Mutating a minibinder against a core-binding domain protein

The target is a core-binding (CB) domain-containing protein from candidate division MSBL1.

Target sequence: MPTNNYDSRMANLEKRIREAEMSEENRGVLWKFKRDLEVRDYSRGRIYKLLNYLKIMAENIDFNFEEATEDDIKDTVAWLNKRDVSDATKNDTRTILKMFYKWLNGGEYPDKVKWINTTRKRANSVLPKNVLTEKDVRKLMNGAKNARDKALISML

Starting binder sequence: GLDRLISELAEVHERLIATADTPNAKAFLAKFSKFYELIKDKGAKMSKDEISRAFDDFMAEAYQVDDRSLNPVIDEIDMIVSSYLS

Backbone model:
Amino acid sequence: MPTNNYDSRMANLEKRIREAEMSEENRGVLWKFKRDLEVRDYSRGRIYKLLNYLKIMAENIDFNFEEATEDDIKDTVAWLNKRDVSDATKNDTRTILKMFYKWLNGGEYPDKVKWINTTRKRANSVLPKNVLTEKDVRKLMNGAKNARDKALISML
Amino acid sequence: GLDRLISELAEVHERLIATADTPNAKAFLAKFSKFYELIKDKGAKMSKDEISRAFDDFMAEAYQVDDRSLNPVIDEIDMIVSSYLS
């Protein structure tokens, strides 16, 4: 079959969601979310990303989304932050989780997710994180093409 | 960036080489290796659109293996590539 590759990717993701180890309540909530995003005319690629991230979360929790306590959500974020994935992926996942709970709560952030920080809200993010990785430091040093920039970085 | 994509895919590739011991896992590994080596060897000359199409082609082929035990590694690869493309 010639690829309509977005349609094939979505069908494959839906099959993986049907096969995934999660509660039937959580699986049902993911289907409702997908349907609502389609009604709101989100792009297929954006719906795909949101569902994939939420599926991975749903497979790795032992609670139903609708019944989660703040401690349940903290445990989930702690688990996510320990995964060996990029900082961008971690930020995306936290953003997706927070947006998902806004949707689940009827359009307002419930208190149990308000504490979740995203880096998009930080102004003046020359050092956007107190936690620079060795890769981030190496990028800064490689990006400094002249001695003045390198000397400034090393004085910090 | 592209270096992070290649590094993260390499870790999955190494794990699959070490652990693939069924016919289905080996078939999946062969398809993933083709995609991984394309990105490693040619990725610097590929746009994000070209990488996205190559990934879609890989995923279509990988799904033909039809083995649910592969779903966790498929999810991991999908997350890695989607993060790069976003």

All complexes here are computer models, and the binding outcomes drawn from them are predictions, not measurements.

Mutant 1. The binder receives F55D in helix 3 and S83F in helix 4. The reference, meaning the best design so far, is the starting binder, which has no reliable placement on the target and so no contacts to assign. The prediction for this pair is a step backward. The mutant cannot be placed reliably either, so contacts offer no explanation, and both mutations are dropped.

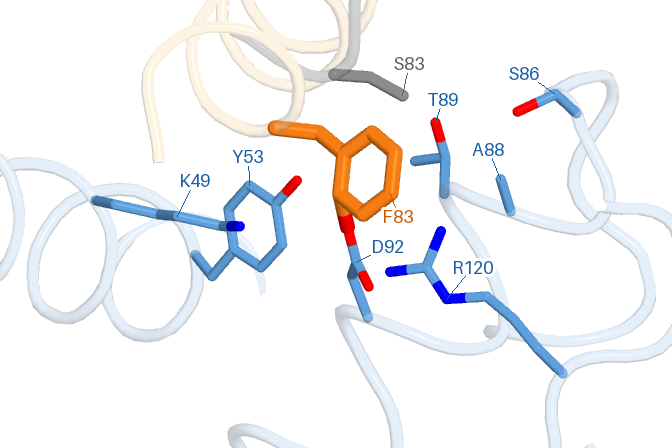
S83F near target Y53, T89 and D92, with the old side chain in gray, the new one in orange and target residues in blue. Only one of the repeated predictions is pictured each time, with dashes for its possible hydrogen bonds; the discussion ignores those that don't recur across predictions.

Mutant 2. D78R and S83T alter binder helix 4, where neither original residue has a known partner. For this variant, we would expect weaker binding than for the reference. One mutation reverses a charge and the other adds a methyl group, but with the pose still uncertain, neither can be singled out. The starting binder stays.

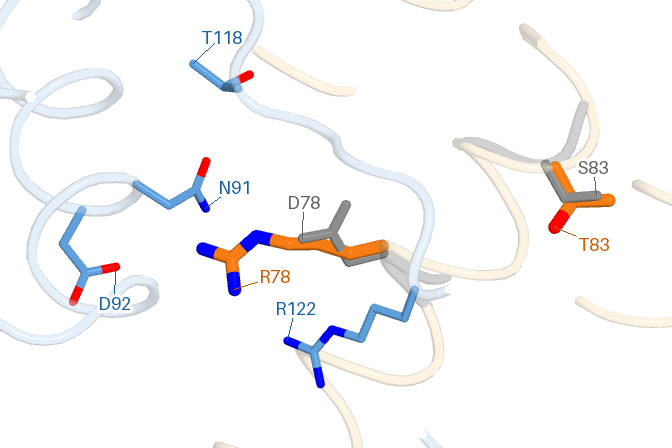
D78R and S83T near target N91, D92, T118 and R122, with the old binder overlaid on the new pose.

Mutant 3. D56E in binder helix 3 and D75P in helix 4 replace aspartates whose contacts are likewise undefined. With these applied, binding should weaken. No dependable pose emerges. Proline lacks the backbone hydrogen that helps hold a helix together, which may contribute, and the pair is set aside.

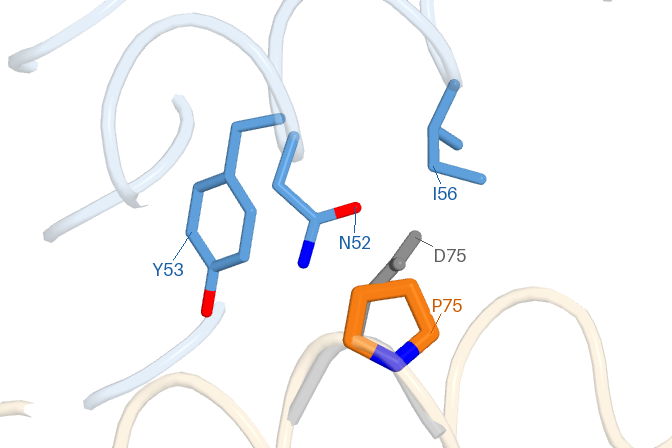
D75P near target N52, Y53 and I56, with the old binder overlaid on the new pose.

Mutant 4. R53E in binder helix 3 accompanies D75E, again with no established contacts to lose. In the model, the pair appears to impair binding. Both mutations leave an acidic side chain in place, but the docking remains too uncertain to suggest a cause. The reference is unchanged.

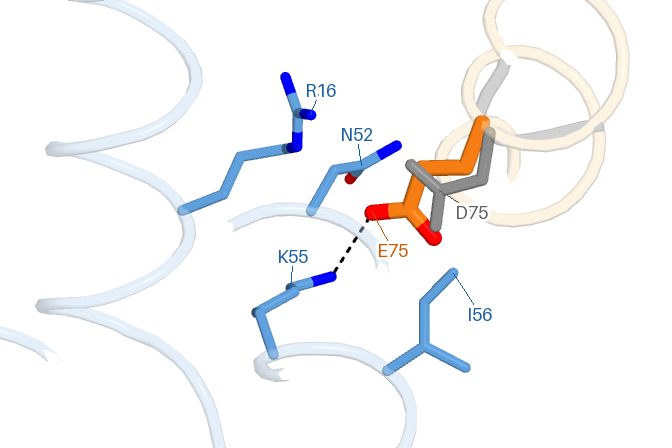
D75E near target R16, N52, K55 and I56, with the old binder overlaid on the new pose.

Mutant 5. I80F and S82Q both lie in binder helix 4, where the old residues have no assignable partners. The prediction is an improvement on the reference. The binder now settles into a credible pose, with F80 against target V85 and Q82 hydrogen bonding to target Y6 while resting on Y48. A larger nonpolar surface and a longer polar side chain may together help seat the helix, though their shares cannot be separated. This mutant becomes the reference.

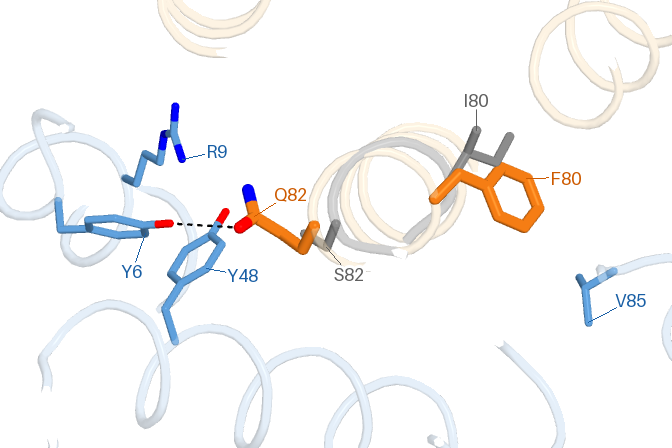
I80F and S82Q with target Y6, R9, Y48 and V85.

Mutant 6. F55K in binder helix 3 and L85F in helix 4 replace residues that each graze target R9. We would expect this variant to bind far more weakly than the reference. The reliable pose disappears. Lysine could be repelled by R9, but aspartate at binder position 55 was also part of a weaker mutant, so losing the phenylalanine may matter more than the charge. L85F could also be responsible, and neither is kept.

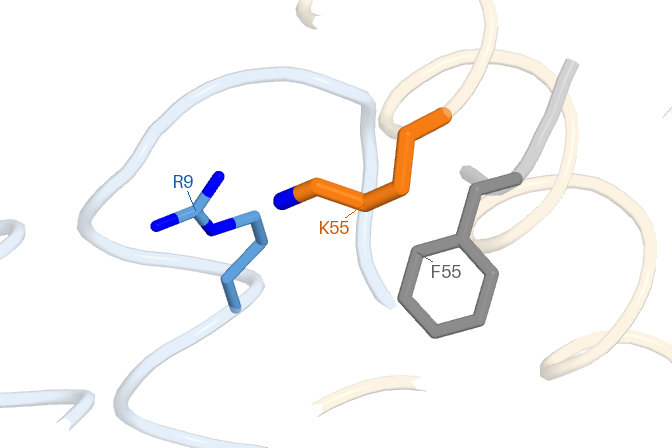
F55K beside target R9.

Mutant 7. The mutations are Y63D and D75S. Binder Y63, in helix 3, lies against target N12 and hydrogen bonds to R16. Binder D75 forms salt bridges with target R16 and K55, bonds to N52 through its own backbone and contacts K55 and I56, but sits near the like-charged E59. With both mutations applied, binding should strengthen.

D63 keeps touching target N12, adds a hydrogen bond to it and forms a salt bridge with R16. S75 retains the backbone bond and packing while hydrogen bonding to target N52 and K55. The pose shifts: binder M59 reaches target R9 and binder N71 bonds to target K55 and the R16 backbone, while binder S52 lets go of R9 and binder E11 moves away from target D84. A small neutral side chain at 75 plausibly suits a patch bearing both charges. Both mutations enter the reference.

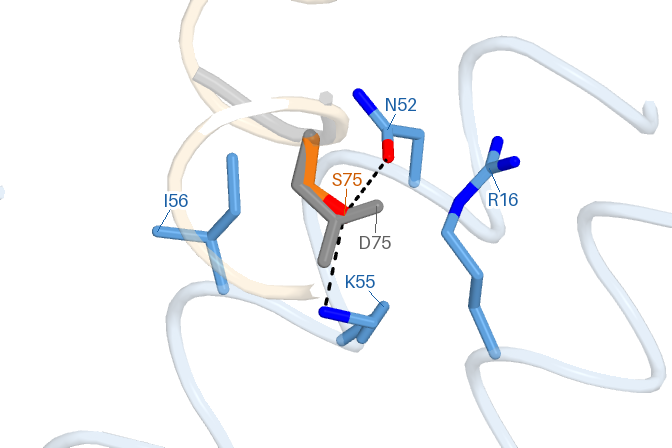
D75S with target R16, N52, K55 and I56, with the old binder overlaid on the new pose.

Mutant 8. D3W changes a residue in binder helix 1 with no consistent target contact, while D63L removes the aspartate bonded to target N12 and R16. As modeled, the pair appears to impair binding. W3 finds no lasting partner, and L63 only rests against N12. The pose moves, separating binder M59 and D78 from target R9 and returning binder E11 to the vicinity of target D84, although binder S52 and S75 gain hydrogen bonds. The rearrangement may be the cost, and either mutation could drive it. Both are dropped.

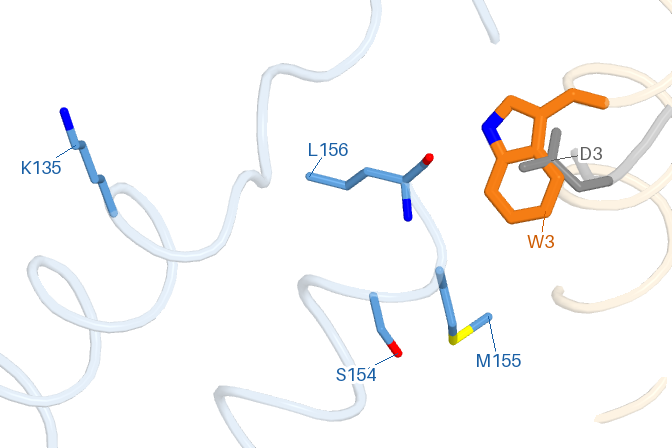
D3W with target K135, S154, M155 and L156.

Mutant 9. R4S replaces an arginine in binder helix 1 that leans on target S86, and D63A removes the side chain linked to target N12 and R16. Here the prediction is an advance over the reference. S4 only brushes S86, and A63 only brushes N12, so the contacts do not explain the gain. The salt bridge from position 63 seems dispensable, which suggests its loss alone does not account for mutant 8. This pair is carried forward.

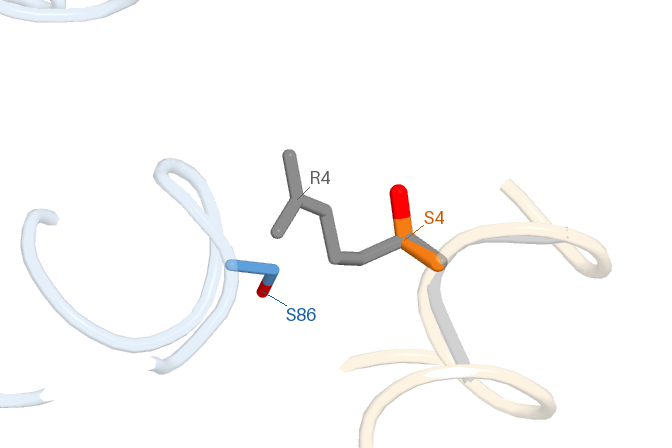
R4S beside target S86, with the old binder overlaid on the new pose.

Mutant 10. E11R in binder helix 1 is combined with R68F in helix 4. Binder E11 sits near the similarly charged target D84, and binder R68 lies against target E19. We would expect weaker binding from this variant. R11 does form a salt bridge with D84, pack against it and bond to its backbone. However, F68 makes only slight contact with E19, and binder M59 loses target R9. Trading a positive side chain for an aromatic ring beside a glutamate may outweigh the new bridge. The reference stands.

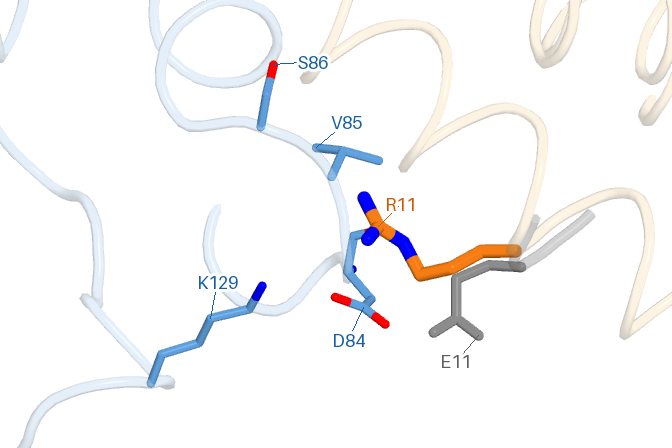
E11R with target D84, V85, S86 and K129.

Mutant 11. E8D shortens a residue in binder helix 1 that contacts target V85 and S86 and hydrogen bonds to T89 and to both the side chain and backbone of S86. S75D replaces the binder serine that bonds to target N52 and K55 and touches I56. Once these are applied, binding should weaken.

D8 keeps only the bonds to S86. D75 regains salt bridges with target R16 and K55, but loses N52 and again approaches E59. The pose shifts, giving binder M79, Q82 and S86 new contacts while breaking the bridge from binder D78 to target R9. Shorter reach at 8 and an acid at 75 are both plausible costs, the latter agreeing with mutants 4 and 7. Neither is retained.

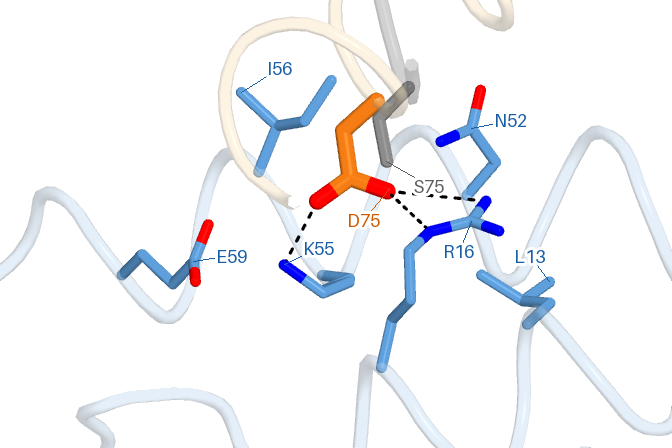
S75D with target R16, N52, K55, I56 and E59.

Mutant 12. S4D changes the binder serine that skims target S86, and V65L changes a helix 3 residue with no persistent target contact. In the model, this combination appears to enhance binding. D4 sits more fully against S86, while L65 still has no regular partner. The closer contact may help, as might leucine's greater tendency to form helices, but the two effects are not isolated. This mutant becomes the reference.

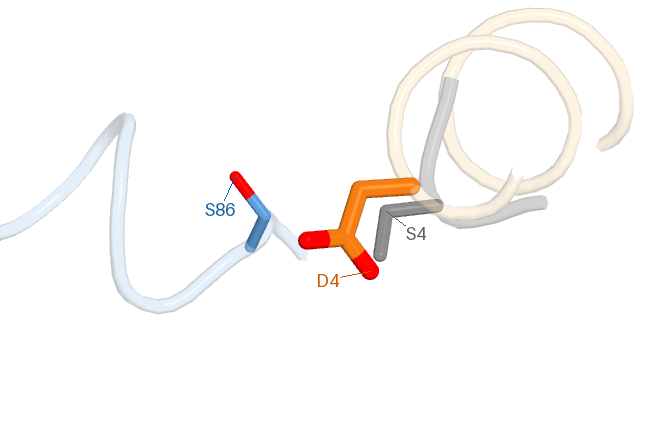
S4D beside target S86.

Mutant 13. P72E and S83R both fall in binder helix 4. P72 lightly contacts target K55 and E59, while S83 hydrogen bonds to target D92. The prediction is a large regression. No trustworthy pose remains, even though arginine could in principle pair with D92. Phenylalanine, threonine and arginine at 83 have all appeared in weaker mutants, hinting that serine's small size matters, although each came with another mutation. Glutamate near target E59 may also hurt. The pair is discarded.

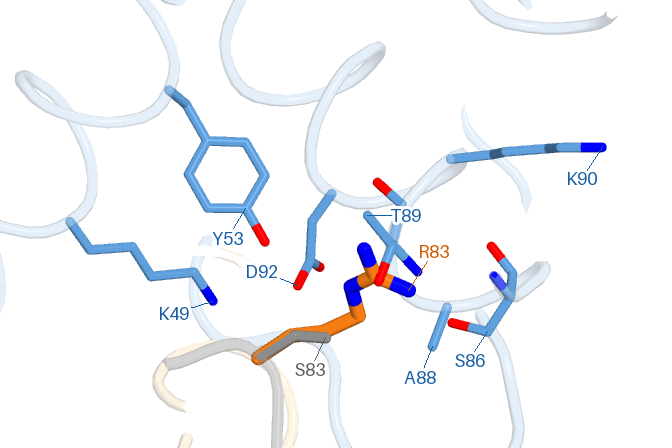
S83R near target Y53, T89 and D92, with the mutant overlaid on the reference pose.

Mutant 14. S52I in binder helix 3 replaces a residue that currently has no stable contact, and I74K in helix 4 replaces one lying against target R16. We would expect far weaker binding than for the reference. The model can no longer place the binder with confidence. A likely reason is that lysine puts positive charge beside R16 where isoleucine offered nonpolar packing, though S52I may contribute. Neither is kept.

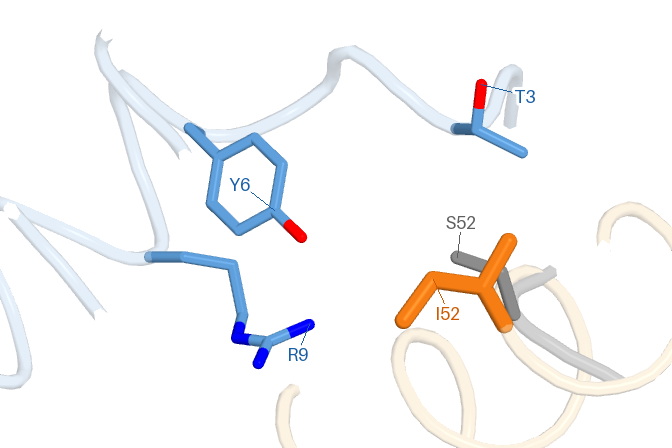
S52I near target T3, Y6 and R9, with the mutant overlaid on the reference pose.

Mutant 15. The binder receives E8K and Q82K. Its E8 hydrogen bonds to target S86 and T89, and its Q82 rests against target Y48 and K49. With these lysines in place, binding should weaken sharply. The pose becomes unreliable. Lysine cannot accept hydrogen bonds as glutamate does, and at 82 it would face the positive K49. Together with mutant 11, this suggests that position 8 needs both reach and an acceptor group. The reference is unchanged.

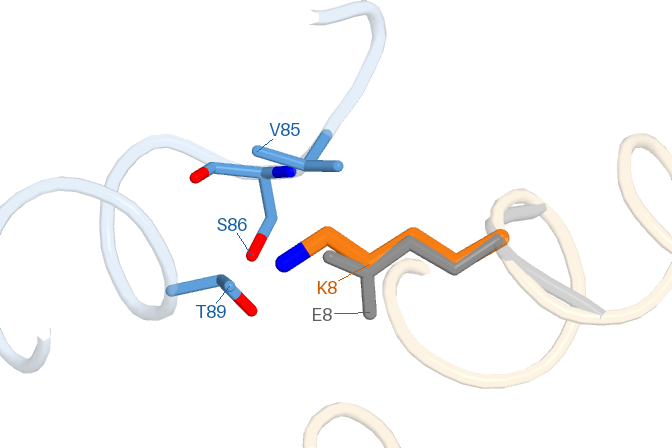
E8K near target V85, S86 and T89, with the mutant overlaid on the reference pose.

Mutant 16. D4T replaces the binder aspartate resting on target S86. S86L changes the binder's own S86, a terminal loop residue that hydrogen bonds to target K49. As modeled, the pair appears to impair binding severely. T4 makes only glancing contact with target S86, and L86 touches K49 without the hydrogen bond. Binder F55, M59 and D78 all lose target R9, while binder S52 gains a bond to it. The loosened hold on K49 and R9 may explain the drop, and both mutations are rejected.

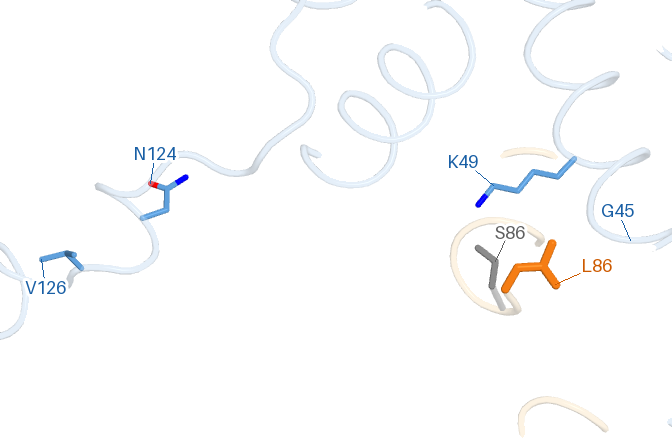
S86L with target G45, K49, N124 and V126.

The best design overall is mutant 12, which differs from the start by R4D, Y63A, V65L, D75S, I80F and S82Q. It has a confidently modeled interface and is predicted to bind far better than the starting binder.

Final binder sequence: GLDDLISELAEVHERLIATADTPNAKAFLAKFSKFYELIKDKGAKMSKDEISRAFDDFMAEAAQLDDRSLNPVISEIDMFVQSYLS

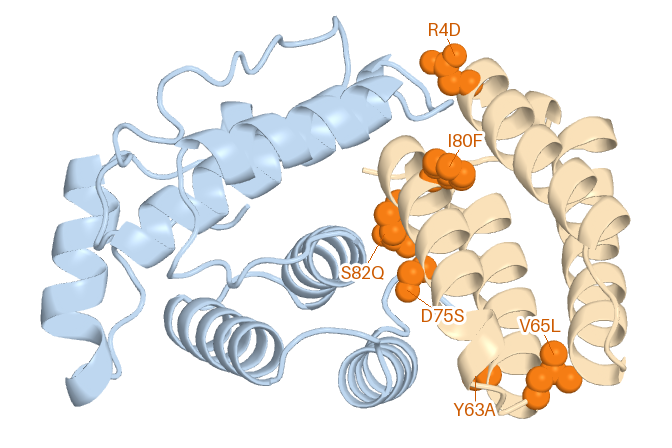
The final complex, with the target in pale blue, the binder in pale orange and side chains that differ from the start as orange spheres.

The predictions favor a binder whose helix 4 carries most of the interface, though paired mutations make each individual preference an inference. That helix does best with a small, neutral serine at 75, bonding to target R16, N52 and K55, and an acid at 78 bridging target R9 and R16. Nonpolar side chains supply the packing: binder I74 against target R16, M79 against Y53, I56 and T89, and F80 against V85 and T89. Binder R68 and N71 engage target E19, and binder E76 pairs with target R83. Toward the chain's end, the models favor a neutral glutamine at 82 against target Y48 and K49, and serines at 83 and 86 bonding to target D92 and K49.

The other helices lend support. In helix 1, glutamate at 8 reaches target S86 and T89, with aspartate at 4 resting on S86. In helix 3, F55, D56 and M59 surround target R9, and alanine suffices at 63. In the following loop, binder D66 bridges to target K15.

The predictions argue against lysine at binder positions 8, 55, 74 and 82, acids or proline at 75, larger residues at 83, and changes that loosen the hold on target R9. An added salt bridge is no guarantee of stronger predicted binding if neighboring contacts are lost with it.